A phenylalanine on a loop of the target offers a broad aromatic face, close to a helix carrying alanine, lysine and arginine side chains. The target is a C_GCAxxG_C_C family protein from Eggerthella, possibly a single domain of it, and the binder is a nanobody, numbered sequentially along its chain rather than by an antibody scheme. All structures and binding outcomes here are computational estimates, and none has been measured.

Target: MGDKAKEAVRLYAKGCTCAQSVLVPFADELGLDEDAALKLAEGYGGGFAATQEMCGAMVSATAIVSHRYSTGVPGDLEGRAVVFGKVRAALGEFEQKYHGVTCFDVLKGERPVPFKCAEKVKDAALIVEKMQKESDAATA

Starting binder: QVQLQESGGGLVQPGGSLRLSCAASGDTSDLVFMGWYRQSPGKQRELVATINLGDGTYHVYSVKGRFTISRENAKNAWYLQMNSLKPEDTGVYYCHALDLDVEESWGQGTQVTVSS

Structure prediction before any mutation:
Amino acid sequence: MGDKAKEAVRLYAKGCTCAQSVLVPFADELGLDEDAALKLAEGYGGGFAATQEMCGAMVSATAIVSHRYSTGVPGDLEGRAVVFGKVRAALGEFEQKYHGVTCFDVLKGERPVPFKCAEKVKDAALIVEKMQKESDAATA
Amino acid sequence: QVQLQESGGGLVQPGGSLRLSCAASGDTSDLVFMGWYRQSPGKQRELVATINLGDGTYHVYSVKGRFTISRENAKNAWYLQMNSLKPEDTGVYYCHALDLDVEESWGQGTQVTVSS
Repeated sequence: MGDKAKEAVRLYAKGCTCAQSVLVPFADELGLDEDAALKLAEGYGGGFAATQEMCGAMVSATAIVSHRYSTGVPGDLEGRAVVFGKVRAALGEFEQKYHGVTCFDVLKGERPVPFKCAEKVKDAALIVEKMQKESDAATA
Repeated sequence: QVQLQESGGGLVQPGGSLRLSCAASGDTSDLVFMGWYRQSPGKQRELVATINLGDGTYHVYSVKGRFTISRENAKNAWYLQMNSLKPEDTGVYYCHALDLDVEESWGQGTQVTVSS
């Protein structure tokens, strides 16, 4: 279990949404202080404000992956393909375990309740940590 | 390893009260969600209440206003105060915990019987 994944679970247990829980441990990397990361991420909880759309943990994972690997240059199609490839890999890993990527599918139609997404929060953070560690090892 | 031990179950008349206690031992420093589940005869085990590290609580609708979860951090213990008990509350009550690795721990269960 990586340090970011443990921090994400702890934040979730302290009342953060799934999206906040995954994003906040990576706030320094994103150039955000903790308060800014909390405010940015809150609305994606429960699959966009409890509508059970896209999994909020994976929205935050996507944001972190995009920030880490994007060139930031509008219209850089080769750079975009790299980011899209990494995001698809992250979503694929998550989908393989949970058989879906929406809050609705992940919870098998049940309402989101406290603690039920602790494993999803953990896994989203682990997917990002693993991808970053593998990427760092390849350039070392 | 975390070991959970329930106490406080028993037989009570409708409208009565019971207080369940869960004592945790072992590697308890990483527990992050603490709660209670119950299992009625012929039914699946269901969540009753949970409490998190910030003392935020959640109670399922059927017990809200009648049951109250709380915890005592210094003793690694949490409680379920059950008031206005109904026959439908009869079942085996299990304390439950999640740790930072999202590993579950369960108590052995304590019987609660509400009989008119």

At the start, binder Phe33, Leu47, Thr50 and Leu98 gather around that phenylalanine, target Phe115. CDR1 and CDR2 cover target Ala13, while CDR3 reaches from target Val9 and Arg10 across to Lys122. Every mutation below is in the binder.

The first candidate changes phenylalanine 33 to tryptophan in CDR1, with asparagine 52 to aspartate and glycine 54 to arginine in CDR2. Computed binding goes up. Trp33 keeps target Tyr12, Ala13 and Phe115, with a larger ring to cover them. Asp52 gives up a hydrogen bond to the Ala13 backbone, but Arg54 lies against target Lys14 and bonds to its backbone, where glycine hardly reached. The credit cannot be divided, and all three mutations enter the running best.

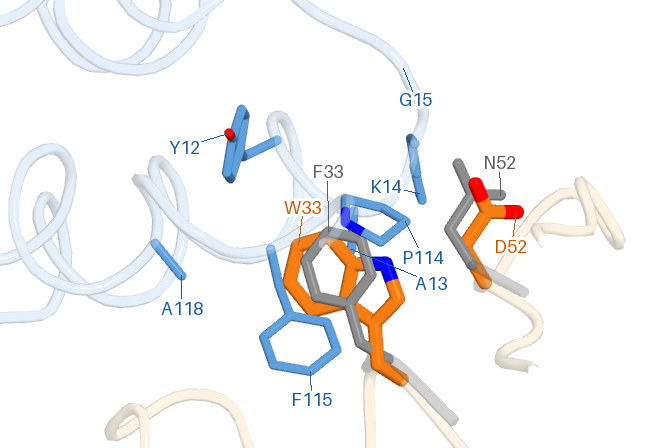
Phenylalanine 33 to tryptophan and asparagine 52 to aspartate near target Tyr12, Ala13 and Phe115, with old side chains gray, new ones orange and target residues blue. Dashes in these pictures mark polar contacts in a single prediction; the text follows the consensus of the predictions, so the two can differ.

Tryptophan 33 to methionine, paired with leucine 100 to lysine in CDR3, is predicted to be deleterious. The nanobody docks differently: Met33 meets target Gly85 and Lys86, and Lys100 only grazes Leu77 and Ala81. Losing the aromatic ring could unseat the original pose, as could bringing a positive charge toward target Lys6 and Arg10.

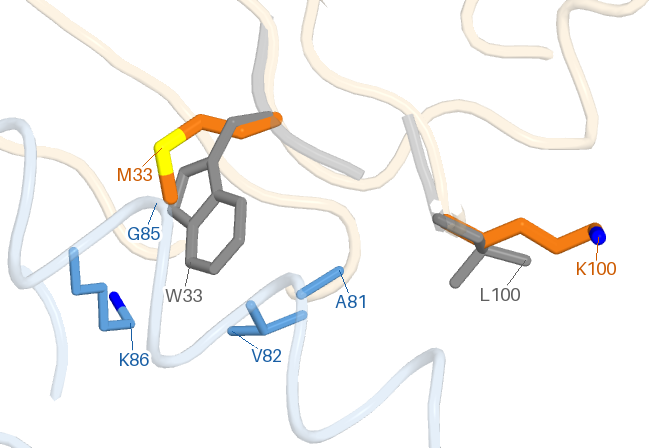
Tryptophan 33 to methionine and leucine 100 to lysine, with the old binder laid onto the new pose near target Ala81, Val82, Gly85 and Lys86.

With glycine 56 to alanine in CDR2 and leucine 100 to valine, the candidate is expected to be a stronger binder. Position 56 has no lasting target contact either way. Val100 holds target Lys6 and Arg10 but releases Val9, and binder Asp30 gains a salt bridge to Arg10, perhaps because the shorter side chain leaves room. Both mutations are carried forward.

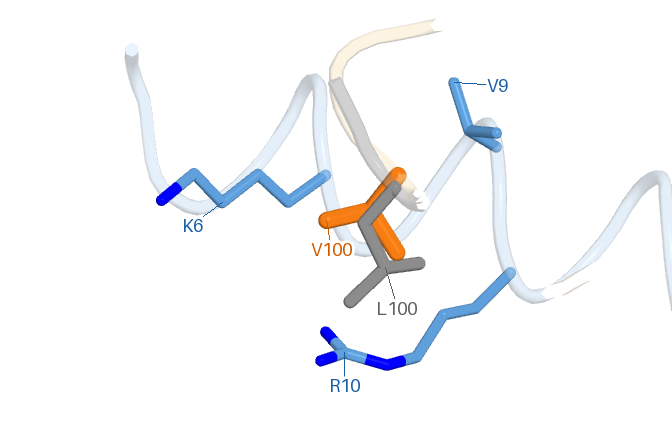
Leucine 100 to valine beside target Lys6, Val9 and Arg10.

Valine 32 to isoleucine, in CDR1, sends computed binding sharply down. Valine touches target Arg10 and Ala13, whereas isoleucine keeps only Ala13. Binder Leu53 also loses its backbone hydrogen bond to Ala13, and Thr50 leaves target Pro114. The fit seems tight enough that one extra carbon displaces CDR2.

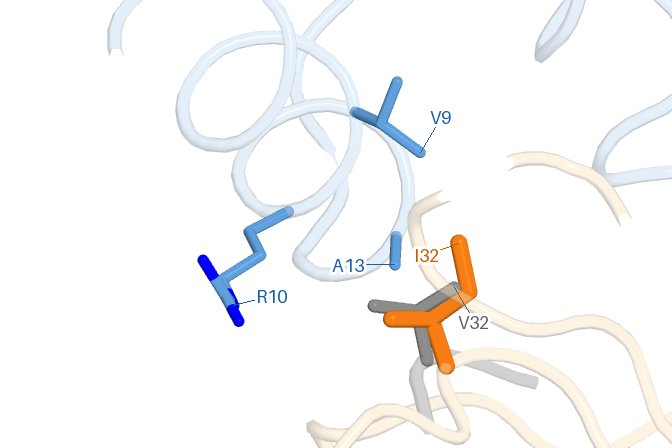
Valine 32 to isoleucine beside target Val9, Arg10 and Ala13.

Leucine 53 to isoleucine and tyrosine 58 to methionine in CDR2, with leucine 98 to valine in CDR3, give a candidate expected to be a weaker binder. The new side chains still touch target Ala13 and Lys14, Pro114, and Phe115, respectively. However, the backbone bond from position 53 to Ala13 disappears, along with a bond from Tyr58 to the target Pro112 backbone. Similar hydrophobic contacts apparently do not make up the difference.

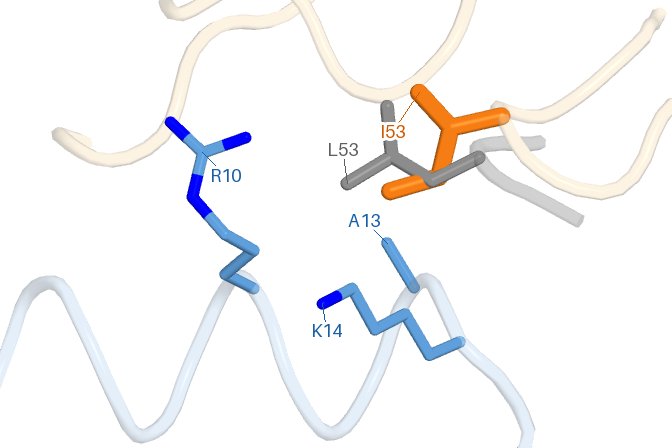
Leucine 53 to isoleucine beside target Arg10, Ala13 and Lys14.

For aspartate 52 to tyrosine, computed binding goes down. The ring extends beyond target Ala13 to Gly15 and Pro114, so the added contacts do not explain the result. A smaller polar residue may simply suit this CDR2 turn better.

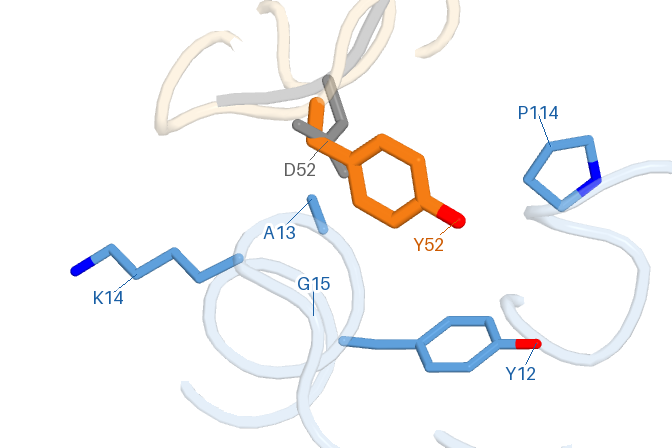
Aspartate 52 to tyrosine near target Ala13, Gly15 and Pro114.

Threonine 50 to glycine in CDR2, arginine 54 to aspartate and valine 100 to aspartate are together predicted to be strongly deleterious. Asp100 forms salt bridges with target Lys6 and Arg10, but binder Asp30 loses its own to Arg10. Gly50 leaves target Pro114, Asp54 lacks the bond to the Lys14 backbone, and binder Trp33 slips off Tyr12 and Ala13. Matching charges do not appear to compensate for the disturbed packing.

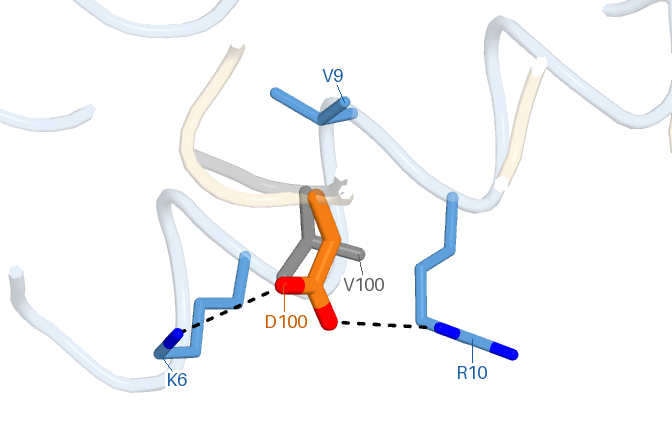
Valine 100 to aspartate beside target Lys6, Val9 and Arg10.

Methionine 34 to glutamate, in CDR1, is predicted to be beneficial. Neither side chain makes a lasting target contact, though binder Leu53 now also reaches target Arg10. The effect is probably indirect, and the contacts say little about its cause. Glu34 joins the running best.

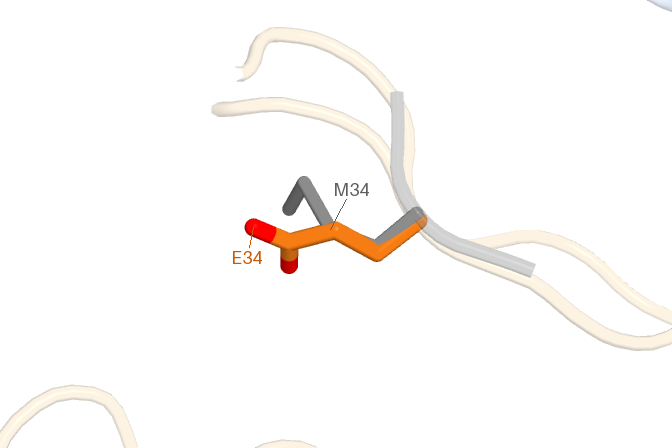
Methionine 34 to glutamate, with no target residue close enough to draw.

Computed binding falls with serine 29 to threonine in CDR1, tyrosine 58 to asparagine and valine 100 to leucine. Thr29 loses a faint contact with target Arg10, and Asn58 stays on Pro114. Leu100 regains target Val9, but binder Asp30 and Val32 both let go of Arg10. This fits the idea that leucine crowds the arginine, although the other mutations may contribute.

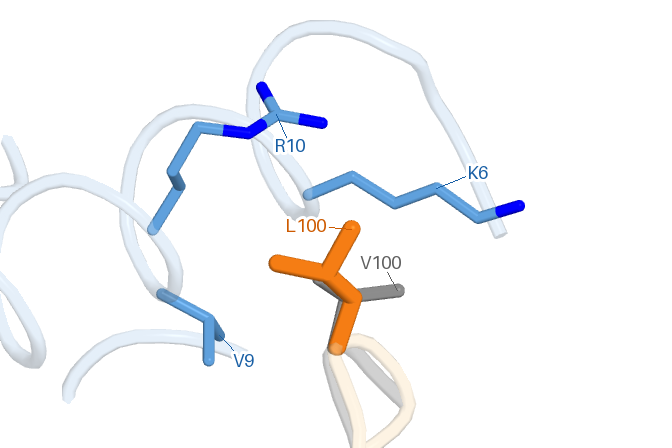
Valine 100 to leucine beside target Lys6, Val9 and Arg10.

Valine 32 to tryptophan is expected to make a much weaker binder. No reliable docking emerges to replace valine's contacts with target Arg10 and Ala13. As with isoleucine, the likely problem is too much bulk against the helix.

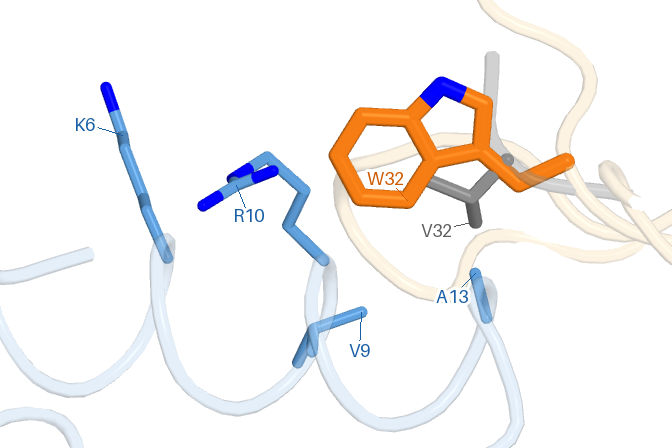
Valine 32 to tryptophan near target Val9, Arg10 and Ala13.

Changing aspartate 52 to asparagine, leucine 53 to phenylalanine and arginine 54 to glutamine lowers computed binding steeply. Asn52 recovers its hydrogen bond to the target Ala13 backbone, but Phe53 loses both its backbone bond there and its contact with Arg10. Gln54 touches target Lys14 without bonding, and binder Thr50 leaves Pro114. CDR2 seems less well seated overall.

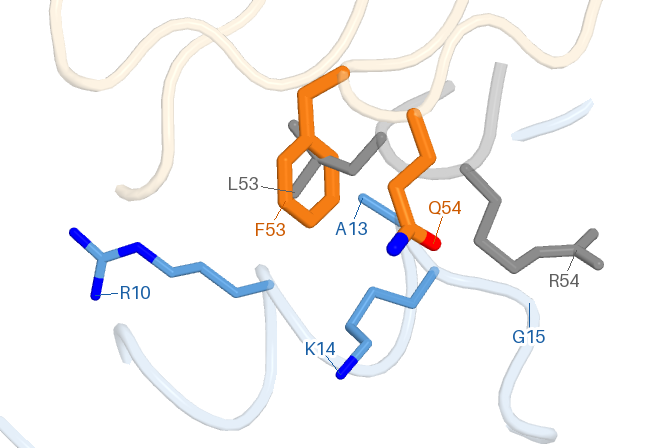
Leucine 53 to phenylalanine and arginine 54 to glutamine near target Arg10, Ala13 and Lys14.

A candidate with arginine 54 to alanine, tyrosine 58 to isoleucine and leucine 98 to tyrosine is expected to bind far more weakly. These positions keep their target partners, Lys14, Pro114 and Phe115, but the bond to the Lys14 backbone goes, and binder Val32 leaves Arg10. Those changes hardly account for so large a drop, and no single mutation can be blamed.

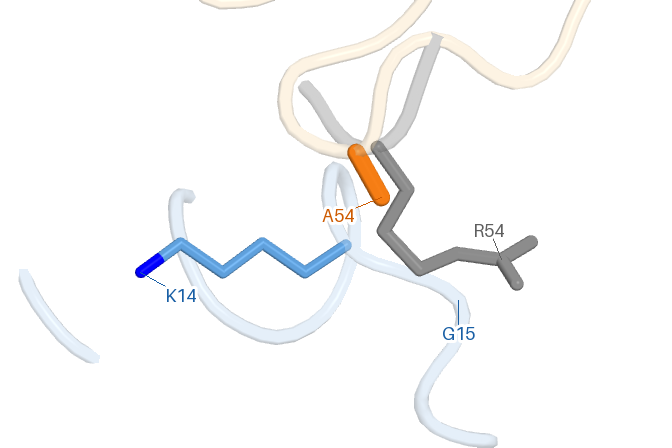
Arginine 54 to alanine beside target Lys14 and Gly15.

Valine 32 to proline, threonine 50 to proline and leucine 53 to isoleucine are predicted to be highly deleterious as a set. The original residues cover target Arg10, Ala13, Lys14 and Pro114, while the candidate finds no dependable placement. Proline restricts the backbone and lacks an amide hydrogen, so it may distort the binding loops or their supporting strands.

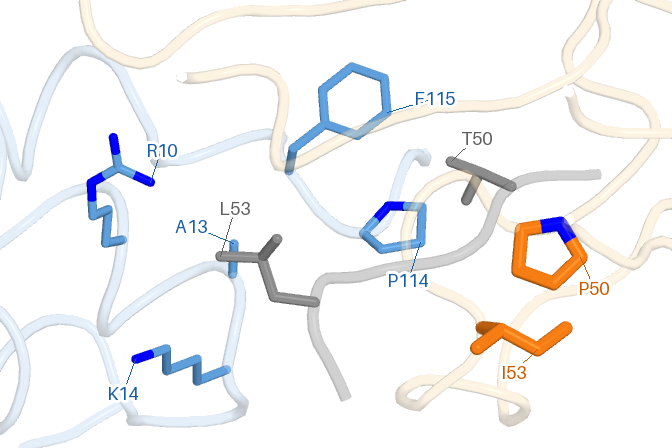
Leucine 53 to isoleucine and threonine 50 to proline, laid onto the earlier pose near target Ala13, Lys14 and Pro114.

Arginine 54 to lysine is predicted to be about neutral, and arginine stays. Lysine still rests against target Lys14 but makes no hydrogen bond to its backbone. That bond therefore looks dispensable, at least when a long, positively charged side chain remains.

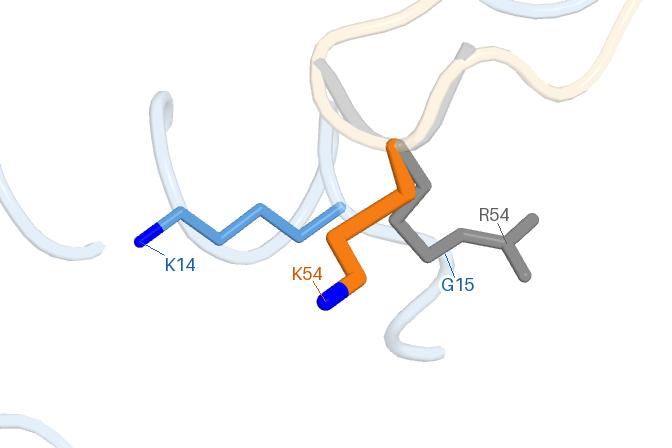
Arginine 54 to lysine beside target Lys14 and Gly15.

With tryptophan 33 to phenylalanine, glutamate 34 to methionine and valine 100 to leucine, computed binding goes far down. Phe33 keeps target Tyr12, Ala13 and Phe115 and adds Pro114, while Met34 stays clear of the target. Leu100 again reaches Val9 as binder Asp30 and Val32 lose Arg10, and Thr50 leaves Pro114. The result supports the replaced residues as a group, with only Glu34 having been tested alone.

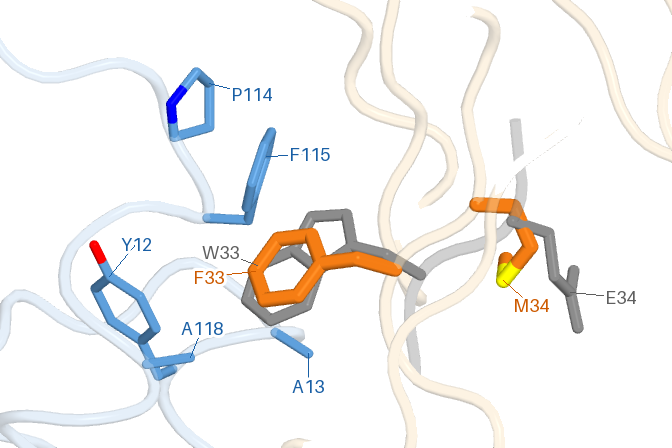
Tryptophan 33 to phenylalanine and glutamate 34 to methionine, with target Tyr12, Ala13, Pro114 and Phe115.

The best design overall is the one completed by methionine 34 to glutamate. It differs from the start at Trp33, Glu34, Asp52, Arg54, Ala56 and Val100, has a confidently modelled interface, and is expected to be a much stronger binder.

Final binder: QVQLQESGGGLVQPGGSLRLSCAASGDTSDLVWEGWYRQSPGKQRELVATIDLRDATYHVYSVKGRFTISRENAKNAWYLQMNSLKPEDTGVYYCHALDVDVEESWGQGTQVTVSS

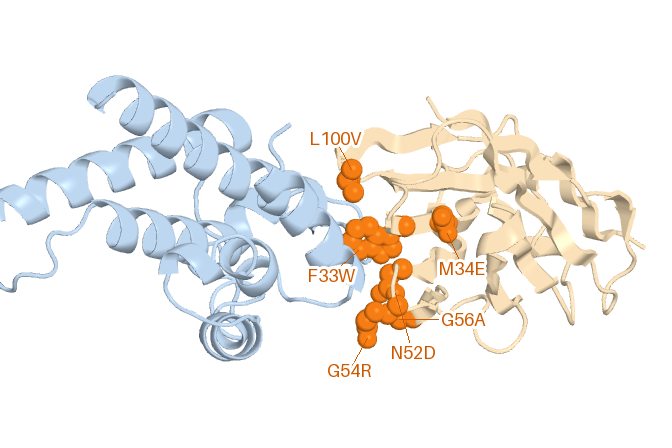
The whole final complex, with the target pale blue, the binder pale orange and side chains that differ from the start as orange spheres.

The predictions favor a close fit around target Arg10 and Ala13: compact valines at binder positions 32 and 100, Asp30 paired with the arginine, and Leu53 with its backbone bonded to Ala13. They also favor a large aromatic at 33 spanning target Tyr12, Ala13 and Phe115, a small polar residue at 52, arginine or lysine at 54, and glutamate at 34 away from the interface. Binder Leu47, Thr50, Tyr58, His96 and Leu98 cover the target loop from Val113 to Phe115. Binder Asp101 and Val102 meet target Lys122, and Glu104 pairs with Arg111, though these three are never varied.

The clearest things to avoid are extra bulk at 32 and tyrosine at 52. On the less direct evidence of combined mutations, the predictions also disfavor prolines at 32 and 50, replacing Leu53 or Tyr58, and leucine or a charge at 100. New contacts tend not to improve computed binding when they cost the existing fit against the target helix.